# Editing a minibinder against a Bacillota peptidoglycan recognition protein

The target was a peptidoglycan recognition protein family member from Bacillota, or possibly one domain of it.

Target sequence: MLKQQLINSSKYDVKCPYEMNPEGICIHNTANDASAQNERDNVNREDNNAEVSFHIAIDDIESIQLIPFNRNTWHAGDGGSGQGNRRYISIEICYSKSGGDRLNKVEAMAARVAAKLLKDYGWGIDKVKAHRDFSNKNCPHRTDMNNLKQMIQSKLNG

Starting binder, the first template: DVEAGIKDFFNYNNLDLDLKEELENGTGEHTEEQRRRFRKLLARARRAIAAAQAASRRSGGSSRSSSVRAAEAVLKAAHRDLANFLSKLVYQ

This is the structural model for those sequences.
């Protein structure tokens, strides 16, 4: 279940300043072992003024939407006018530094969330992209995108 | 101690200390420019922590001292700049 816990609107000018009509989903690994709640709270922290943000953080127990889907995030490393940053709903897969069994559970949750979004928007699997599709970064570094897309497609079919 | 302050900084910002080791040792997928900028920002943060600790010792731990407040402001800026750099490095 996708839980909505939006950041303070006072953060919007830094974290999500532009209107967005979503065109797809962009998958990331946090490369960190913080929970989804910690990732959301860190973006919302009063003294966090970095131009770094994402729509959804997912861990092994919950999925949190922290930014509305009609606003951009700074997730794709492709700049202020980049297609990733301006057009794609960003999902961060947590517990992706250590990996292992916990990450497998997070990836299963991420597949469920992504499948729901694809259904809601009338998109197919071709609208699921990776960070590396938008800029030169090895991300996701642990999540195999082919395996994740197979899980997502299975849930679309079922 | 200064290194304890750096560990606290990484924990506060949800940053893995392995990232610090990778940047210092050149074992990650980072460019030399990224490593150089990290070393500069980290050195600034170390100096700011040391200065804040020294100001606190001179004032007997009083947070009302103007020299303690000034050192803490410098530390806050150093932490902010380092955190902004590392956040972009990790997530972008």

All structures and outcomes described here were computed, and none was measured in an experiment.

## Helix 4 and the region around helix 2

The first step was S87D, in helix 4 of the binder, where the serine only grazed the target's A50 and V52. Relative to the template, S87D greatly weakened the predicted association. The variant could not be placed reliably on the target, perhaps because a carboxylate is costly to bury beside nonpolar side chains. The template kept its serine.

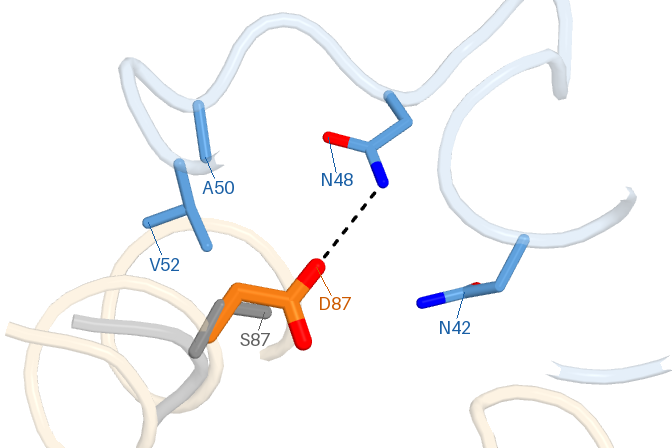
S87D near target N42, N48, A50 and V52, with the old side chain in gray, the new one in orange and target residues in blue. In every panel, a dashed line is a polar contact in that particular model; a bond that most other predictions lack is treated as absent in the text.

D16F changed a binder loop aspartate that lay close to the like charge of the target's D33. Put simply, the binder was predicted to stick far less tightly, and the edit was dropped. No dependable bound structure emerged. Whatever repulsion was relieved, the loop may have needed a polar residue here or lacked room for a ring.

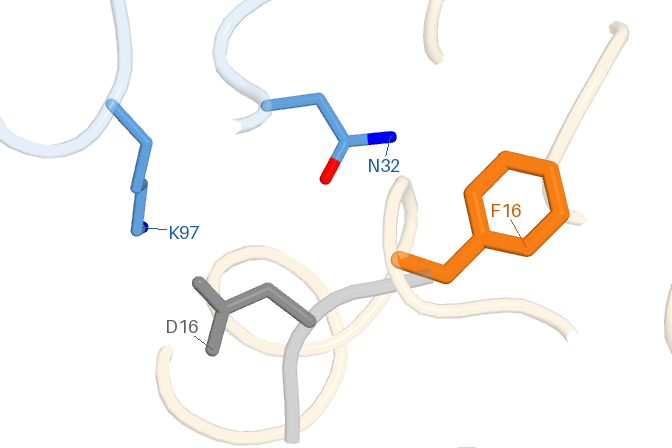
D16F, with the variant laid onto the template's pose, beside target N32 and K97.

E24L replaced a helix 2 glutamate that had no lasting contact with the target. In terms of predicted binding, it left the binder about on par with the template, which was retained. The leucine found no partner either, so the position probably lay too far from the interface for its charge to matter.

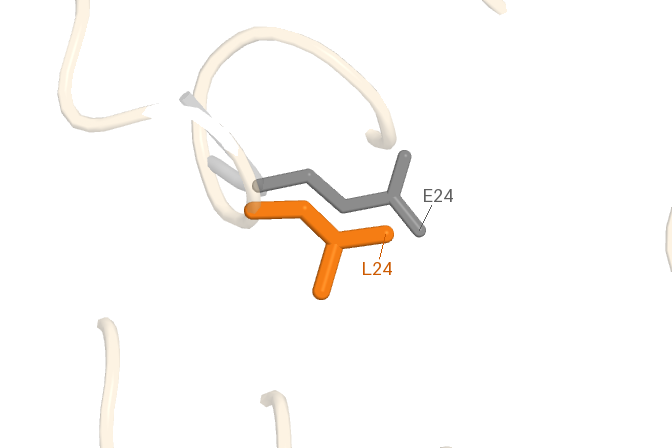
E24L on the binder, with no target residue near enough to be drawn.

S87F returned to the serine that brushed the target's A50 and V52. This edit improved the modelled binding by a wide margin and became the template. F87 packed against target N42, N48, A50 and V52, although the binder's Y91 lost its contact with target E92. The ring probably filled space that serine had left open, covering nonpolar surface while reaching the neighboring asparagines.

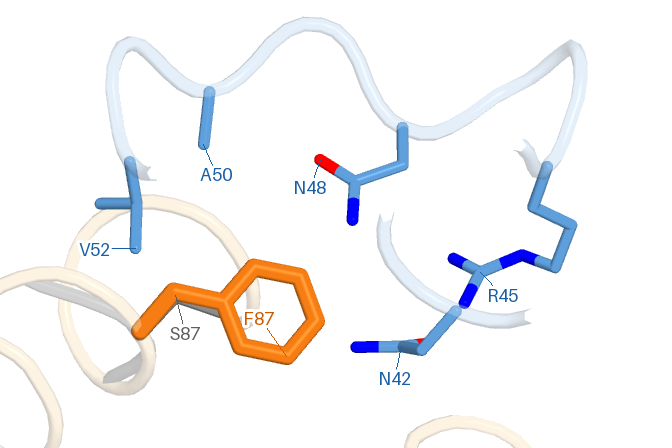
S87F among target N42, R45, N48, A50 and V52.

## The C-terminal end of the binder

Y91R replaced a helix 4 tyrosine that rested against the target's T30, V52 and F54 and hydrogen-bonded to its E39. Compared with the template, Y91R weakened the computed association and was not kept. The arginine stayed against target T30 and V52 and formed salt bridges with E39 and E92, but lost F54. Elsewhere, the binder's D16 and D18 took over from E22 in pairing with target K97. In this setting, the new charge pairs apparently did not repay the loss of aromatic packing.

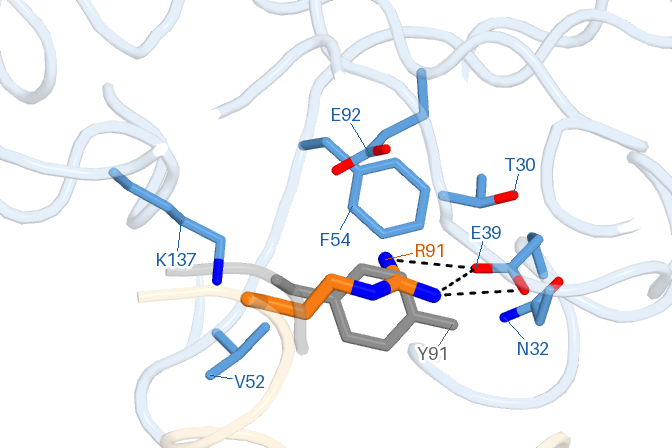
Y91R with target T30, E39, V52, F54 and E92 among the surrounding residues.

V90A shortened the adjacent valine, whose backbone hydrogen-bonded to the target's K137. In plain terms, the binder was expected to hold on much less tightly, so valine stayed. The backbone bond survived, and the local contacts therefore did not explain the result. Farther off, amid some gains, the binder's Y12 lost its hydrogen bonds to target R45 and D47 and its packing against D47. The valine may have helped set how the whole binder sat.

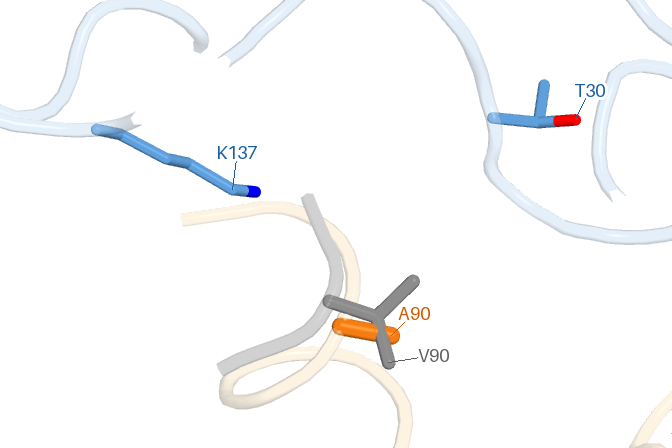
V90A beside target T30 and K137.

The next step was L19I+E29M+F87R+Y91F. The binder's L19 had skimmed target K97, and its E29 had hydrogen-bonded to target N138. Its F87 had covered target N42, N48, A50 and V52, while its Y91 had engaged target T30, E39, V52 and F54. For predicted binding, the combination was far inferior to the template and was discarded. The complex could not be modelled with confidence. A charge at 87 or the missing hydroxyl at 91 could have been responsible, but no edit was isolated.

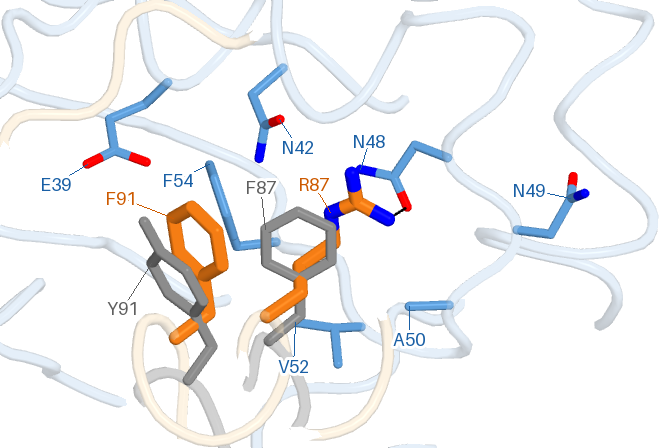
Y91F and F87R near target E39, N42, N48, A50, V52 and F54.

## The loop after helix 1 and the face of helix 4

N14T+N84V+Y91N+Q92Y involved both regions. The binder's N14 had hydrogen-bonded to target N32 and N38, its N84 had leaned on target A50, and its Y91 had occupied the site around target E39 and F54. Its Q92 had touched target V52 and hydrogen-bonded to E51, W74 and H131. Taken together, these edits sharply worsened the computed binding, and the template stood. No trustworthy pose remained. Changing the well-connected residues 91 and 92 together may have loosened the C-terminus, though the other edits could also have contributed.

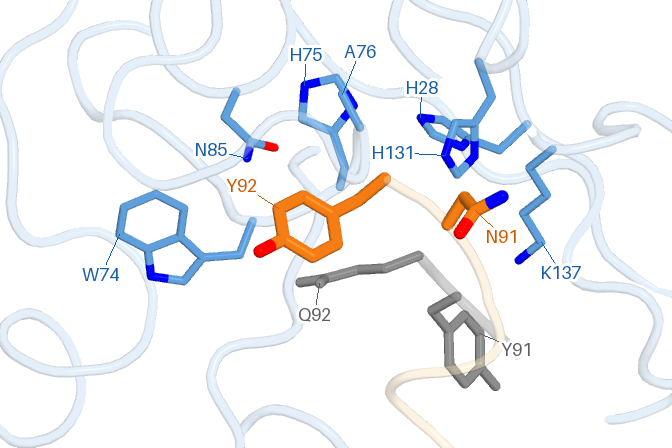
Y91N and Q92Y, with the variant laid onto the template's pose, near target residues including W74, H75, H131 and K137.

N14L+K20L+A51R+N84I revisited the same binder asparagines, N14 by target N32 and N38, and N84 on target A50. The binder's K20 and A51 had made no persistent contact. Relative to the template, this set strengthened the predicted association, and all four edits were carried forward.

L14 kept the backbone hydrogen bond to target N32 and nestled against A34, N38 and N42, while I84 reached target N49 as well as A50. The binder's D18 gained a salt bridge to target K97, its F87 lost target N42, and its Y91 traded target T30 for E92. Broader nonpolar packing at 14 and 84 was a plausible cause, but the credit belonged to the set as a whole.

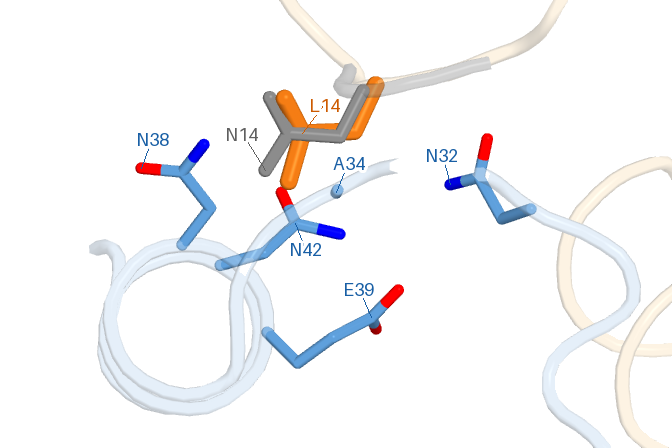
N14L beside target N32, A34, N38, E39 and N42.

N13E+D16Q+D18E+F87L came next. The binder's N13 had hydrogen-bonded to target R45, its D16 and D18 had formed salt bridges with target K97, and its F87 had lain on target N48, A50 and V52. Put simply, the variant was predicted to stick far less tightly, and it was set aside. Its position on the target was uncertain. Glutamine at 16 could not have preserved a salt bridge, which may have mattered, but that effect could not be separated from the others.

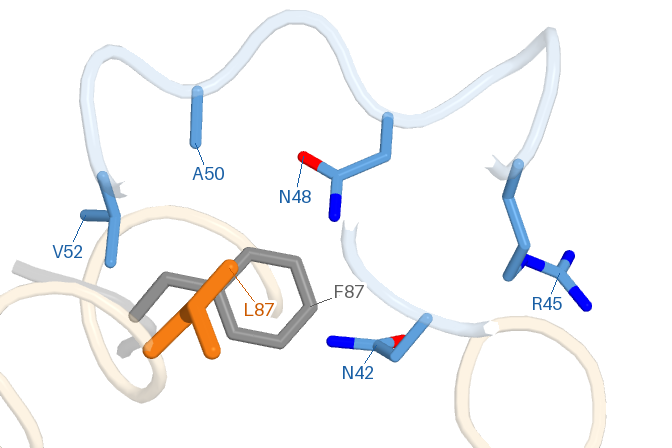
F87L among target N42, R45, N48, A50 and V52.

Y12R+L14N+A70S+I84N restored two original asparagines alongside two new edits. The binder's Y12 had packed against and hydrogen-bonded to target R45 and D47. Its L14 had covered target A34, N38 and N42, its I84 had met target N49 and A50, and its A70 had no regular partner. In terms of modelled binding, the variant was much inferior to the template and went no further.

R12 only brushed target N42 and R45. The binder's N14 lost target N32 and N42, though it bonded to the backbone of N38, and its N84 retained only target A50. Placing an arginine beside target R45 was probably unfavorable, and thinner packing at 14 and 84 may have added to the cost.

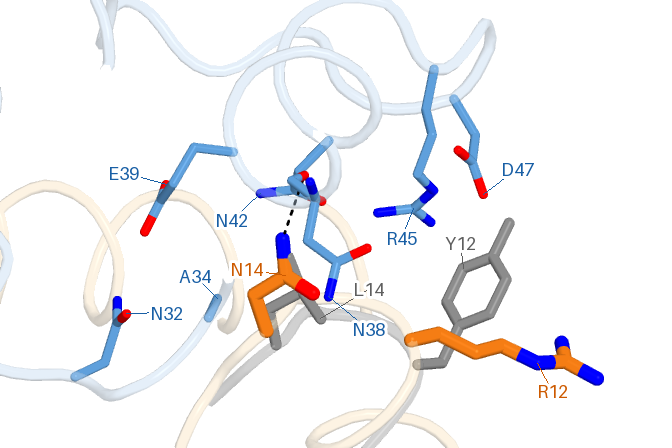
L14N and Y12R near target N32, A34, N38, N42, R45 and D47.

## The patch around target A50 and V52

F87I exchanged the ring lying on target N48, A50 and V52 for a branched aliphatic side chain. This edit left the predicted binding essentially alone, and the template kept phenylalanine. I87 still covered target A50 and V52 but no longer reached N48, while the binder's K88 came to rest on V52. Nonpolar bulk thus seemed more important here than aromaticity. That also cautioned against blaming F87L for the earlier combination in which it appeared.

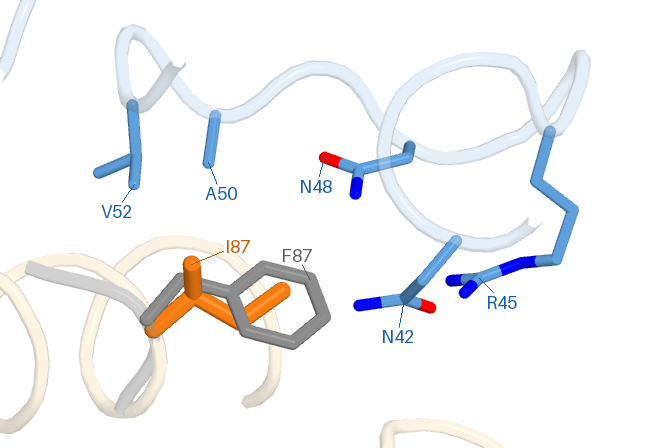
F87I among target N42, R45, N48, A50 and V52.

R51A+S67R+I84N+F87Q altered two binder residues without stable target contacts, R51 and S67, together with I84 on target N49 and A50 and F87 on target N48, A50 and V52. Against the template, these edits weakened the computed association and were not adopted. N84 touched target A50 and hydrogen-bonded to its backbone, while Q87 touched only A50. The polar pair covered less of the patch, a likely reason for the decline, although neither edit was tested alone.

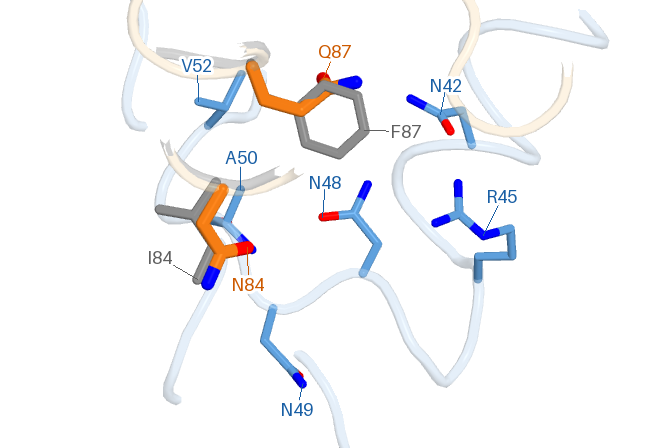
F87Q and I84N near target residues including N48, N49, A50 and V52.

## The surface around target N38, E39 and F54

Y91A cut back the tyrosine that hydrogen-bonded to target E39 and sat against V52, F54 and E92. Quite simply, the binder was expected to stick much less tightly, so tyrosine remained. No convincing bound arrangement was found. A methyl group could presumably neither fill this site nor satisfy its acidic residues, and this single edit marked position 91 as a likely anchor.

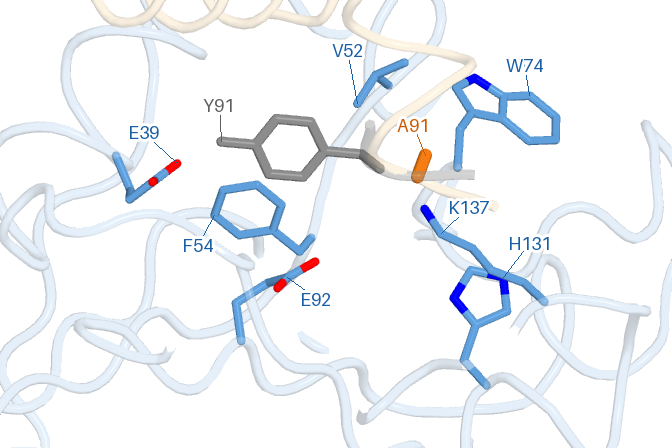
Y91A, with the variant laid onto the template's pose, near target residues including E39, V52, F54 and E92.

Y12F+L14F+I84M+F87A changed binder residues across the interface: Y12 on target R45 and D47, L14 on target A34, N38 and N42, and I84 and F87 on the patch around target A50. As a predicted binder, the variant was far inferior to the template and was dropped. It yielded no reliable pose from which to read contacts. The lost hydroxyl at 12, crowding at 14 and reduced bulk at 87 were all possible causes.

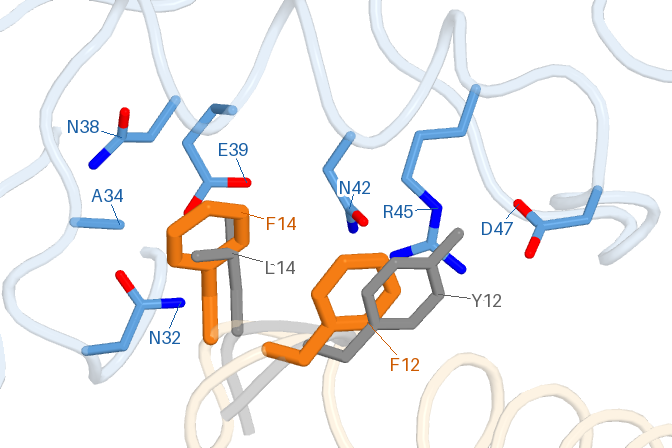
L14F and Y12F near target N32, A34, N38, N42, R45 and D47.

Y91R was then made on the template carrying N14L+K20L+A51R+N84I, where the tyrosine contacted target E39, V52, F54 and E92. Here the edit left the modelled binding about the same, and the template was unchanged. R91 again formed salt bridges with target E39 and E92 and touched V52, without reaching F54. Charge pairing could apparently substitute for the ring in this background. The contacts did not clearly explain why the same edit had cost more before.

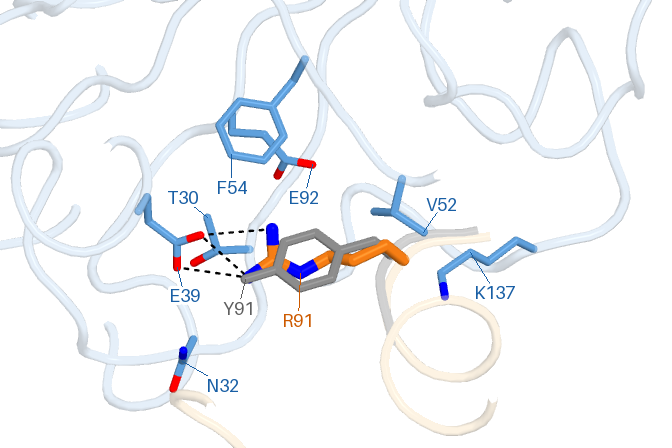
Y91R surrounded by target T30, N32, E39, V52, F54, E92 and K137.

L14R replaced the loop leucine that lay against target A34, N38 and N42 and bonded through its backbone to target N32. Relative to the template, L14R weakened the predicted association and was not retained. R14 kept all of those contacts except A34. The binder's D16 gained hydrogen bonds to target N32 and D33 but again approached the charge of D33. Binder D18, I84 and Y91 lost target K97, N49 and E92, respectively. The long, charged side chain probably suited the surface at A34 less well and shifted the loop.

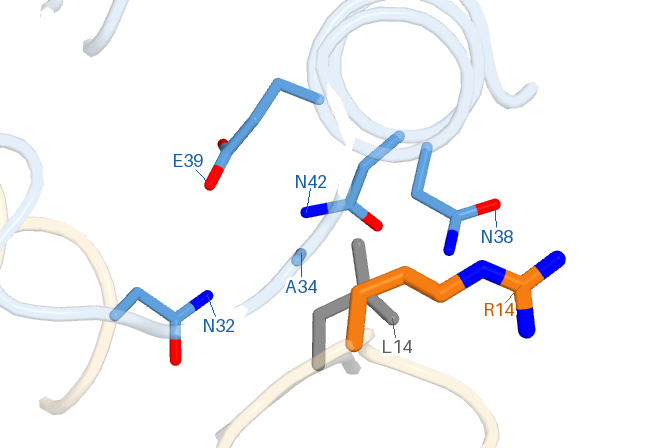
L14R beside target N32, A34, N38, E39 and N42.

## The whole interface

The best design overall carried N14L+K20L+A51R+N84I+S87F. It was predicted to bind far better than the starting binder, and its interface was modelled with confidence.

Final sequence: DVEAGIKDFFNYNLLDLDLLEELENGTGEHTEEQRRRFRKLLARARRAIARAQAASRRSGGSSRSSSVRAAEAVLKAAHRDLAIFLFKLVYQ

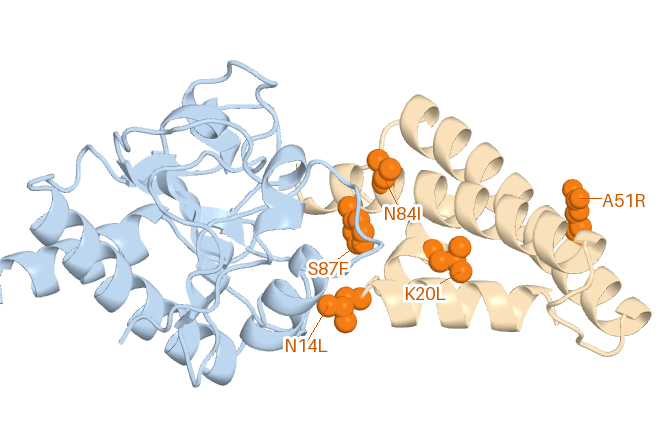
The whole final complex, with the target in pale blue, the binder in pale orange and side chains that differ from the start as orange spheres.

The predictions most clearly favored a bulky nonpolar side chain at binder position 87, over target A50 and V52, with phenylalanine and isoleucine about equal. At 91 they favored a large residue able to pack on target V52 and bond to E39. Tyrosine served throughout, whereas arginine matched it in only one background. Leucine at 14 and isoleucine at 84 extended the packing as part of a favored set, and leucine also outperformed arginine at 14 in a direct comparison.

Around these positions, the favored design kept a polar network: binder Y12 on target R45 and D47, binder N13 on target R45, binder D16 and D18 on target K97, and binder Q92 on target E51, W74 and H131. Most of these were edited only in combination, so their individual worth remained uncertain. The predictions argued most directly against aspartate at binder position 87, phenylalanine at 16, arginine at 14, and trimming either V90 or Y91 to alanine.